# Design review: a minibinder against a bacterial methylated-DNA--protein-cysteine methyltransferase

Target methyltransferase: MYKLDYASPIGVIEIAGTEHFIASVLFAEREEIVNFPANDTPQLLLDCSTELDEYFKGRRKDFSVLYKLQGTMFQTTVWQALTTVPYGKTASYKEIAQQIENEKAVRAVGMTNSKNVISIIVPCHRIIGKNGKLTGYAGGLWRKQWLLEHELKYSFNLD

Starting binder, 64 residues: MKKKLIKEMKKEYKRMIKEVEEDDDYDEEEREEGKEFIKNIFINLAKRLFGEKEYKKVAKKIFN

This is the structural model for those sequences.
């Protein structure tokens, strides 16, 4: 497993993966860059870093890097449903539960959202609870709010 | 263009508020917290897009 850090406006992001897939994109508990590009750093991780930079600069709304979701069938179903929430839009946990045809699983959807390890690319920050507090965001709720505001800023039509 | 941007922000604000109000699974306190969270998002957006001198007036238009 290879690692690469990206310095974002809201903290250091650790990218982890192989030559074939991104395994995780997580906000690190540190401010220091420790995982630098090396001769053996897979191009996929470098591409992921580039796409994240474009995203934070408002130039990218969709990601093209290949990633792998690893979890139970229920978890992967939920994370896949998250990817259908468009840039600059939100959905409720209830809407996701309805989309996966398991309307009684709202709390389980919320728990699964909080366990997402591929931040931003699998857009768990786009899911909000009824009370506006989205517990269980791995990067903290202030980052979730920041990401929503970022996407809304770049999604308004100004023509 | 300022008026068009405020109109689009208001449209999205109302959509998000309606989504919170129509969710029957939560109580009134939870709905009010959700609405407050959404308001804070649009206050911060108004600050970022219109600046510290104008944002309160813009937010008032959005929330009306």
């Amino acid at each position: 497993m290879y690692k690469l850090d990206y310095a974002s406006p809201i903290g250091v992001i650790e990218i982890a993966g192989t030559e074939h897939f991104i395994a995780s994109v997580l906000f690190a508990e540190r401010e220091e860059i420790v995982n630098f590009p090396a001769n053996d750093t897979p191009q996929l991780l470098l591409d992921c870093s580039t796409e994240l930079d474009e995203y934070f600069k408002g130039r990218r709304k969709d990601f093209s890097v290949l990633y792998k979701l690893q979890g139970t069938m229920f978890q992967t179903t939920v994370w896949q449903a998250l990817t259908t929430v468009p840039y600059g839009k939100t959905a409720s946990y209830k809407e996701i539960a309805q989309q996966i045809e398991n309307e009684k699983a709202v709390r389980a959807v919320g728990m699964t959202n909080s366990k997402n390890v591929i931040s931003i690319i699998v857009p768990c920050h786009r899911i909000i609870g009824k009370n506006g507090k989205l517990t269980g965001y791995a990067g903290g709720l202030w980052r979730k709010q920041w990401l929503l505001e970022h996407e809304l800023k770049y999604s308004f039509n100004l023509d | 263009m300022k008026k068009k941007l405020i109109k689009e922000m208001k449209k999205e604000y109302k959509r998000m508020i309606k989504e919170v109000e129509e969710d029957d699974d939560y109580d009134e306190e939870e709905r009010e917290e959700g609405k407050e969270f959404i308001k804070n998002i649009f206050i911060n957006l108004a600050k970022r897009l219109f600046g510290e001198k104008e944002y309160k007036k813009v937010a008032k238009k959005i929330f009306n």

The site combined a target helix running through Gln145, Leu148, Glu149, Leu152 and Lys153, the tail bearing Phe156 and Leu158, a loop around Lys130 and Asn131, and a polar stretch from Lys89 to Glu95. Target residues named here are all numbered 88 or above, and lower numbers belong to the binder.

In the starting design, binder helix 1 rested on target Phe156 and ran past the polar stretch. The connecting loop met target Lys130, and helix 2 continued from target Asn131 along the helical face. All structures and rankings here were predicted computationally, and none was checked by experiment.

## Around the target's Lys130 loop

Trial 1, E30L+F37W, ranked about level with the starting design and was not kept. In helix 2, Glu30 had lain against target Asn131, and Phe37 against Gly132, Gln145 and Leu148. The mutations removed a charge and enlarged a ring, but the variant could not be placed reliably, so its contacts offered no explanation.

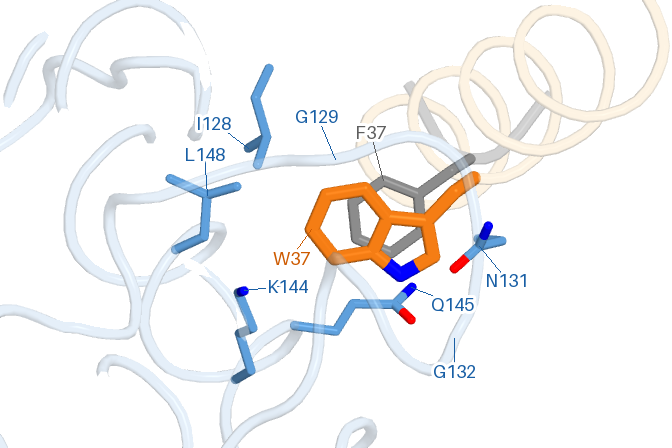
F37W near target Gly132, Gln145 and Leu148, with the old side chain gray, the new one orange and target residues blue. Only one of the repeated predictions is pictured each time, with dashes for its possible hydrogen bonds; the text goes by what most predictions agree on, which may be fewer bonds.

In trial 2, G34D ranked higher and became the current lead. Gly34, in helix 2, had met target Asn131 through a hydrogen bond between backbones. Aspartate hydrogen-bonded to the backbone of both Lys130 and Asn131. A short carboxylate suits the exposed amide groups of a loop, and this added anchoring probably accounted for the gain.

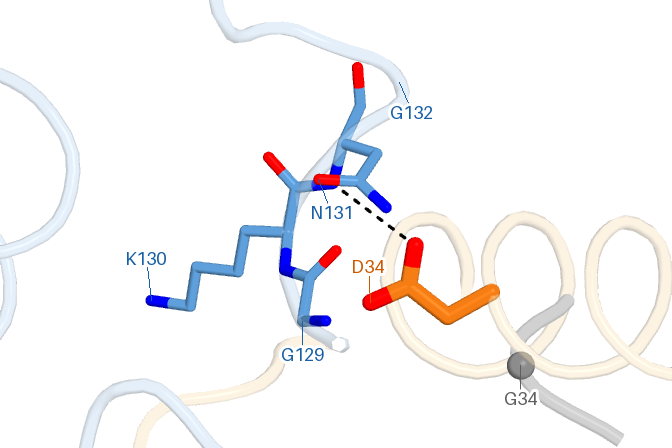
G34D beside the target loop from Gly129 to Gly132.

Trial 3 added D23Q in the binder's loop, with no real change in rank. Asp23 had only grazed target Lys94 in the current lead, and glutamine made similarly faint contact with Ser92 and Tyr93. One marginal contact apparently replaced another, and the lead stayed as it was.

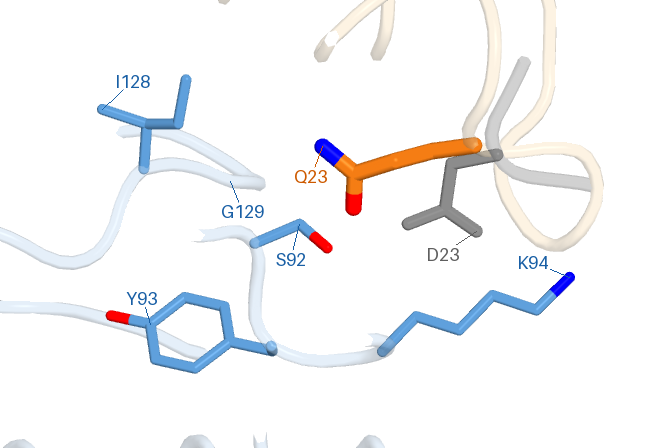
D23Q with target Ser92, Tyr93 and Lys94.

## Packing along the binder's helices and loop

F42S+R48S ranked lower in trial 4. On helix 2, Phe42 had packed against target Leu152, while Arg48 had formed a salt bridge with Glu149. Serine is too small to replace the ring and has no charge to offer. Either loss could have mattered, but the mutations came together and the new pose was uncertain.

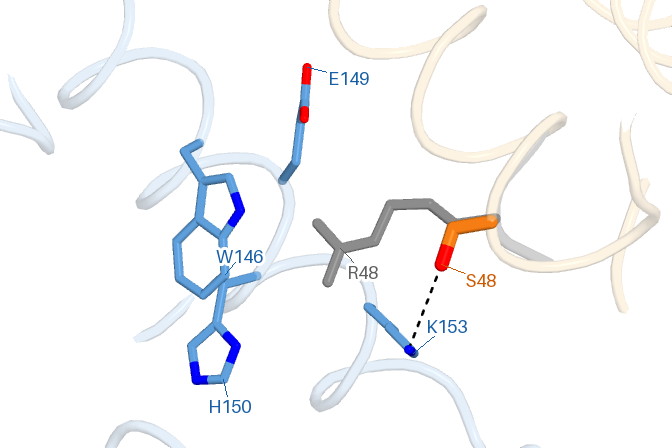
R48S with target Trp146, Glu149, His150 and Lys153.

Trial 5, M16Y+E30Q, also fell below the current lead. Met16 in helix 1 had touched target Ile128, and Glu30 had leaned on Lys130. A rigid tyrosine may have fitted less well than flexible methionine, although without a dependable pose or separate variants the cost could not be assigned.

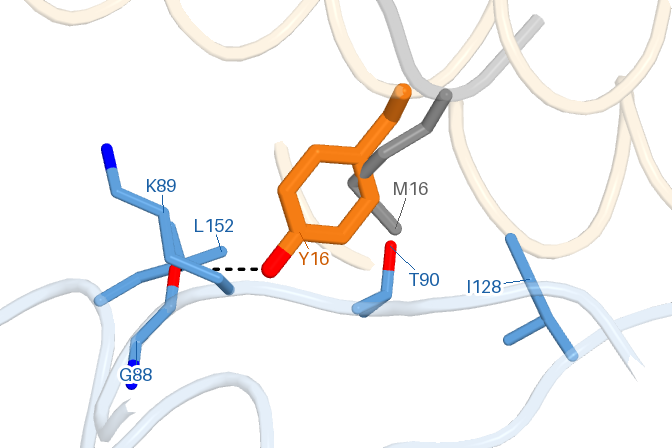
M16Y among target Lys89, Thr90, Ile128 and Leu152.

With Y26L, trial 6 ranked lower. Tyr26 in the binder's loop had covered target Gly129 and Lys130 and hydrogen-bonded to the Lys130 backbone. The variant's placement was unresolved, but leucine has neither a flat ring nor a hydroxyl, so it plausibly made a poorer partner for this exposed backbone.

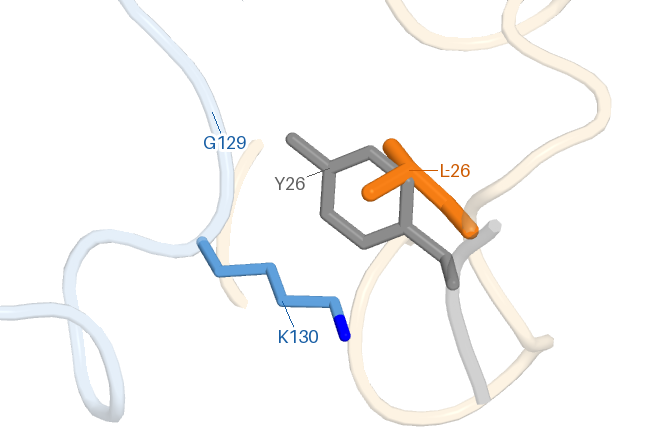
Y26L next to target Gly129 and Lys130.

Trial 7 introduced L45D and ranked far lower. Leu45 in helix 2 had nestled against target Leu152, Lys153 and Phe156, whose side chains offered a largely hydrocarbon surface. No trustworthy pose emerged for the variant. The likely cause was lost hydrophobic packing, compounded by the cost of taking a carboxylate out of water.

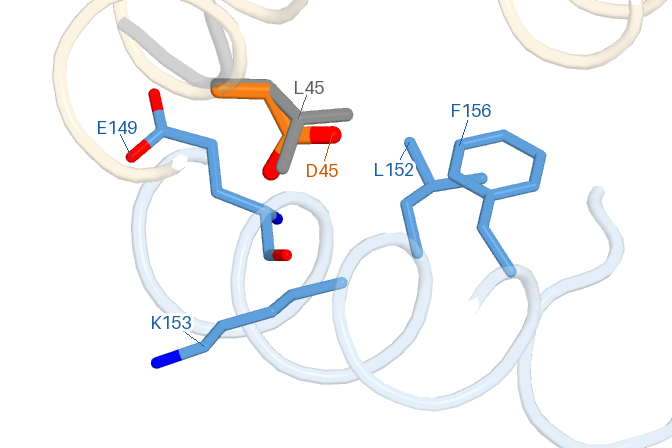
L45D laid onto the earlier design's pose, with target Glu149, Leu152, Lys153 and Phe156.

## The middle of binder helix 2

E33H left the ranking essentially unchanged in trial 8 and was not retained. Histidine settled against target Lys133, which Glu33 had scarcely reached. Elsewhere, binder Asp34 lost its hydrogen bond to the Lys130 backbone, and Leu45 lost contact with Leu152, so the gain and the losses may have cancelled.

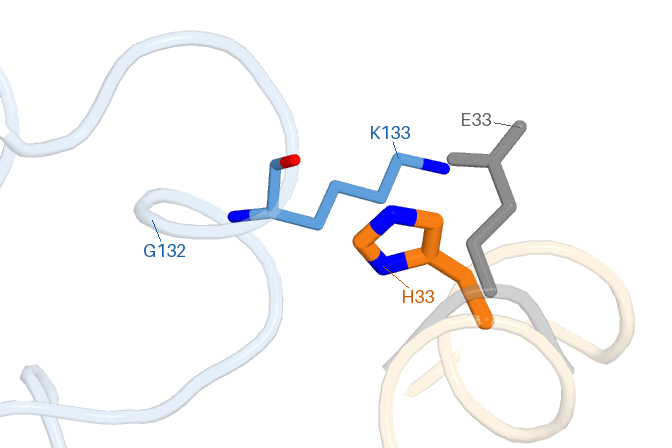
E33H beside target Gly132 and Lys133.

Trial 9, N44H, ranked lower than the current lead. Asn44 had both touched and hydrogen-bonded to target Glu149. Histidine preserved those interactions and added a hydrogen bond to Gln145, so the contacts did not explain the drop.

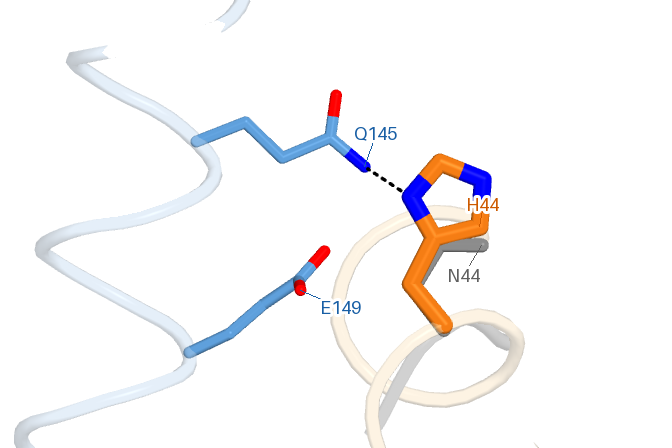
N44H with target Gln145 and Glu149.

In trial 10, F37E+N44K lowered the rank. Phe37 had sat among target Ile128, Leu141, Lys144, Gln145 and Leu148, whereas glutamate merely brushed Leu141 and Gln145. Lysine at 44 bonded to Gln145 in place of Glu149, and the packing of binder Ile41 shifted the same way. Binder Glu19 gained a hydrogen bond to the Ser92 backbone. Removing the ring from a partly nonpolar patch was a plausible cost, but neither mutation was tested alone.

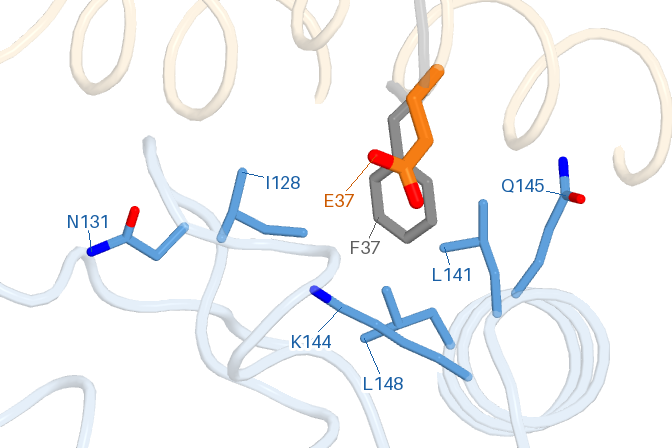
F37E among target Ile128, Leu141, Lys144, Gln145 and Leu148.

## The binder's loop and its flanks

Trial 11 made D25N, which ranked lower. Asp25 had hydrogen-bonded to target Lys130 through its own backbone, something asparagine could also do. The variant gave no reliable pose. The negative charge may have helped near the target's lysines or supported the loop's shape, though the contacts established neither.

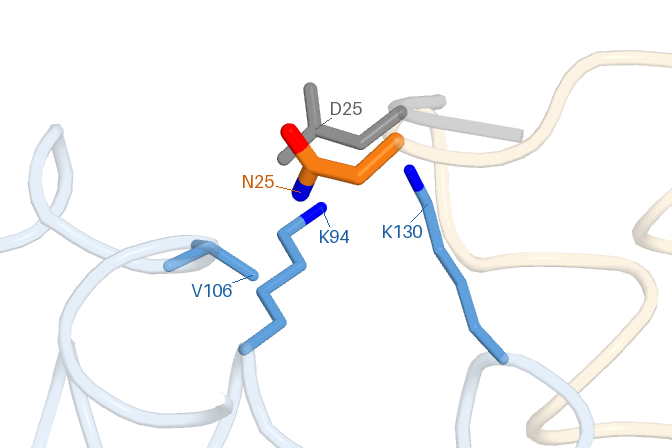
D25N near target Lys94, Val106 and Lys130.

E19Q+D23Q ranked far higher in trial 12 and joined G34D in the current lead. Glu19 in helix 1 had sat close to target Glu95, acid beside acid. Gln19 instead hydrogen-bonded to Glu95 and to the side chain and backbone of Thr90, while packing against Thr90, Ala91 and Ile128. Gln23 touched Ser92 and bonded to the Lys94 backbone, although binder Glu22 now approached the like charge of Glu95.

D23Q alone had made no difference on the same background, which pointed to E19Q, by itself or in concert with Gln23. Turning the acid into an amide probably relieved repulsion while supplying a hydrogen-bond donor of the same reach.

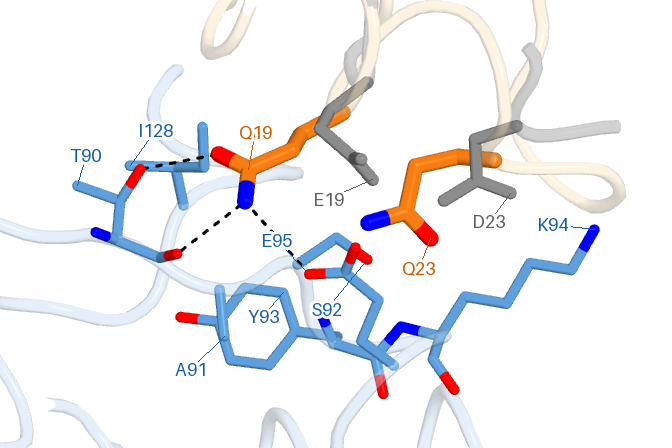
E19Q+D23Q along target Thr90 to Glu95, with Ile128 also drawn.

Trial 13, E30W, ranked about the same as the new lead and was not carried forward. Glu30's salt bridge to target Lys130 gave way to tryptophan packing on that lysine. Binder Glu33 gained a salt bridge with Lys133, and Glu22 was no longer close to Glu95, but the rearrangement brought no net benefit.

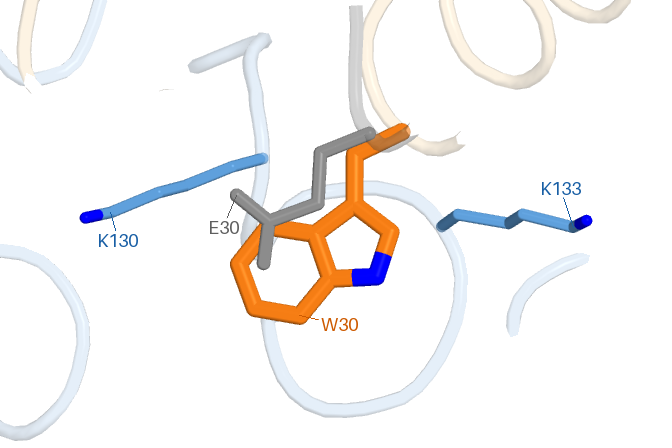
E30W with target Lys130 and Lys133.

## Charged positions around the rim

In trial 14, R48E ranked higher and was added to the current lead. Arg48 in helix 2 had paired with target Glu149. Glutamate changed partners, lying against Lys153 and forming a salt bridge with it, while binder Met16 picked up contact with Ile128. The target helix offered both charges here, and pairing with its lysine appeared to suit the binder better.

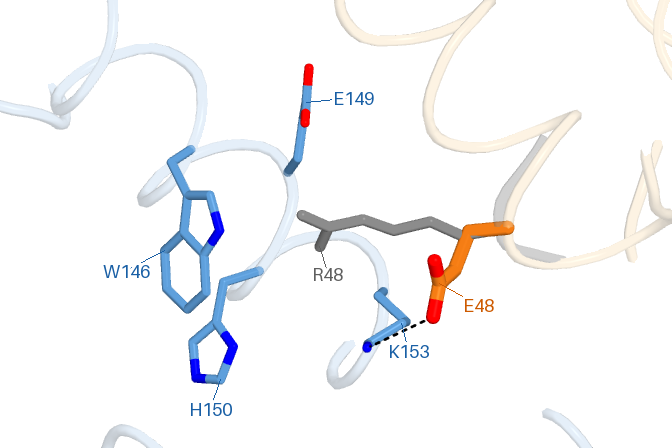
R48E near target Glu149, His150 and Lys153.

E12R, in trial 15, had no appreciable effect on rank. Glu12 in helix 1 had formed a salt bridge with target Lys89 and touched Leu152 and Phe156. Arginine kept the Leu152 contact and hydrogen-bonded to Ser155 and the Gly88 backbone, and binder Arg15 no longer sat near Lys89. These changes seemingly offset the lost bridge, and the lead kept Glu12.

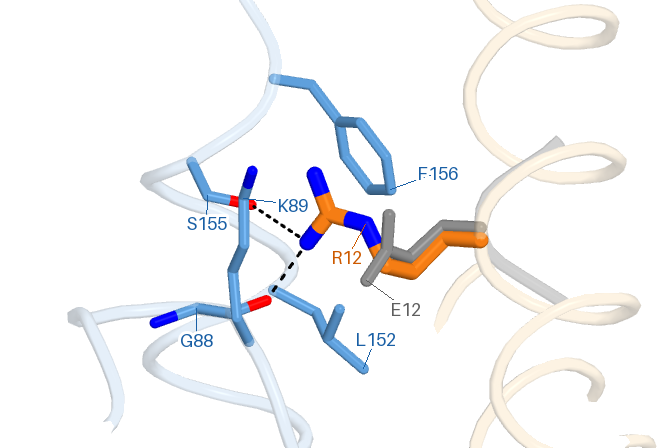
E12R among target Gly88, Lys89, Leu152, Ser155 and Phe156.

Trial 16 combined E30Y+E33Q and ranked alongside the current lead without replacing it. Tyrosine rested on target Asn131 as Glu30 had, and Gln33 stayed at the fringe of Asn131 and Lys133. Binder Asp34 lost its packing against Lys130. Neither glutamate's charge appeared essential.

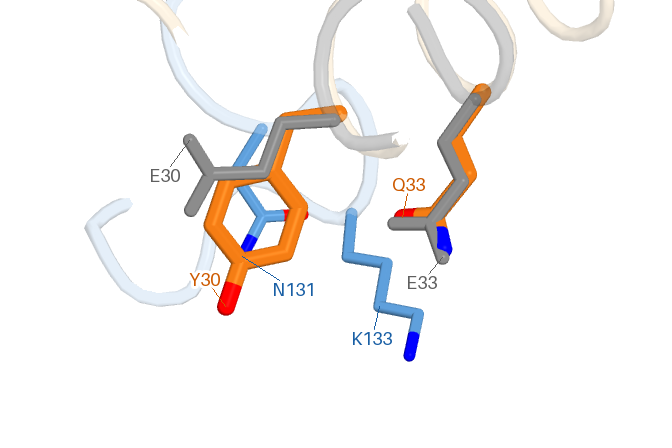
E30Y+E33Q beside target Asn131 and Lys133.

The rank held steady with E12R+E33F in trial 17, so the lead stood. Arg12 again exchanged the bridge to target Lys89 for hydrogen bonds to Ser155 and the Gly88 backbone, this time touching Phe156. Phe33 lay against Asn131, Gly132 and Leu141, where glutamate had made only glancing contact with the loop. The extra packing yielded no evident advantage in this combination.

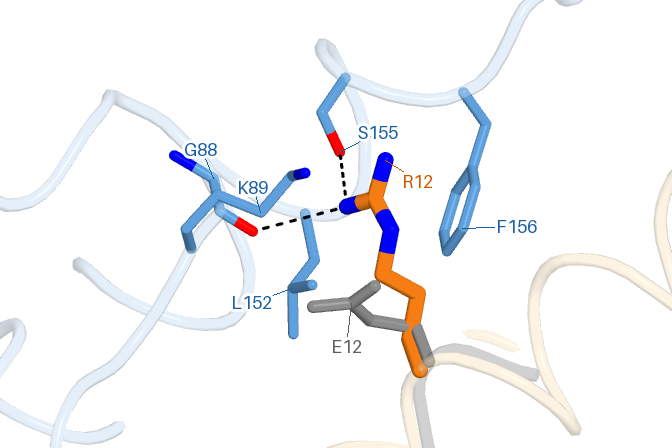
E12R with target Gly88, Lys89, Ser155 and Phe156.

Trial 18, D25E, ranked on a par with the current lead and was not kept. Asp25's backbone bond to target Lys130 was replaced by glutamate packing against Lys94 and Val106. Binder Glu30 gained contact with Lys130, while Tyr26 lost its hydrogen bond there. Set beside D25N, which was tried on an earlier lead, this suggested that charge mattered more than length at position 25.

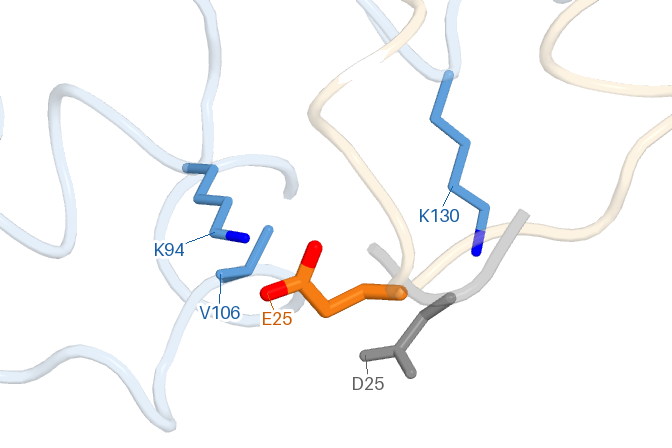
D25E near target Lys94, Val106 and Lys130.

In trial 19, R15E left the rank about where it was. Arg15 in helix 1 had been near the like charge of target Lys89, but glutamate found no lasting partner on the target. The repulsion was perhaps already weak, as it can be between flexible side chains in water.

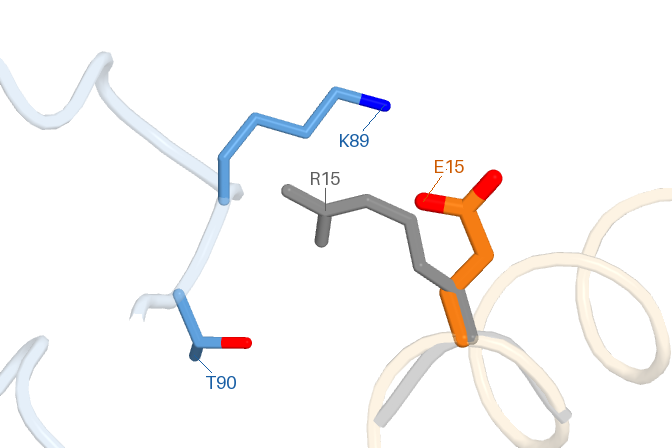
R15E beside target Lys89 and Thr90.

## The interface as a whole

The best design came from trial 14. It carried E19Q+D23Q+G34D+R48E, ranked far higher than the start and had a confidently predicted interface.

Final binder: MKKKLIKEMKKEYKRMIKQVEEQDDYDEEEREEDKEFIKNIFINLAKELFGEKEYKKVAKKIFN

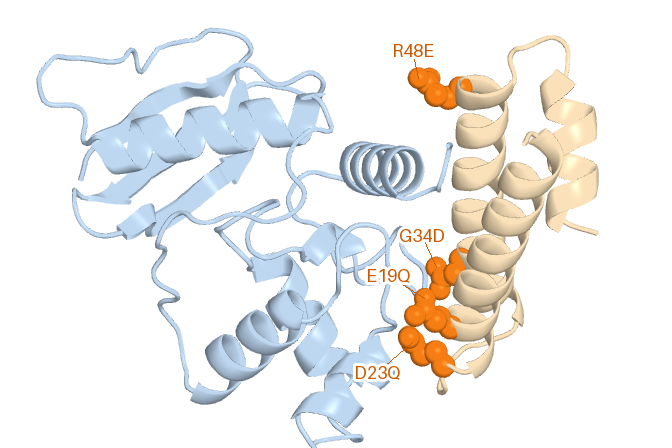
The final complex, with the target pale blue, the binder pale orange and side chains that differ from the start as orange spheres.

The predictions favored polar side chains matched to their immediate surroundings. These were aspartate at binder position 34 for the backbone of target Lys130 and Asn131, glutamine at 19 (accompanied by Gln23) for the stretch from Thr90 to Glu95, and glutamate at 48 for Lys153. In the binder's loop, they preferred tyrosine to leucine at 26 and an acid at 25.

They also favored a hydrophobic face along the target helix. The clearest evidence was for binder Leu45, while Phe37, Phe42 and Met16 were changed only in paired mutations. Binder Ile41 on that helix, and Leu5 and Met9 on target Phe156, supplied modelled packing that was never tested.

The changes to avoid, by these predictions, were an acid at 45, a return to the acid at 19, histidine in place of Asn44 and, less certainly, lysine at 44, tyrosine at 16 or removal of the rings at 37 and 42. Positions 12, 15, 30 and 33 tolerated quite different side chains without ranking higher, so they appeared to offer room for variation but little gain in predicted binding.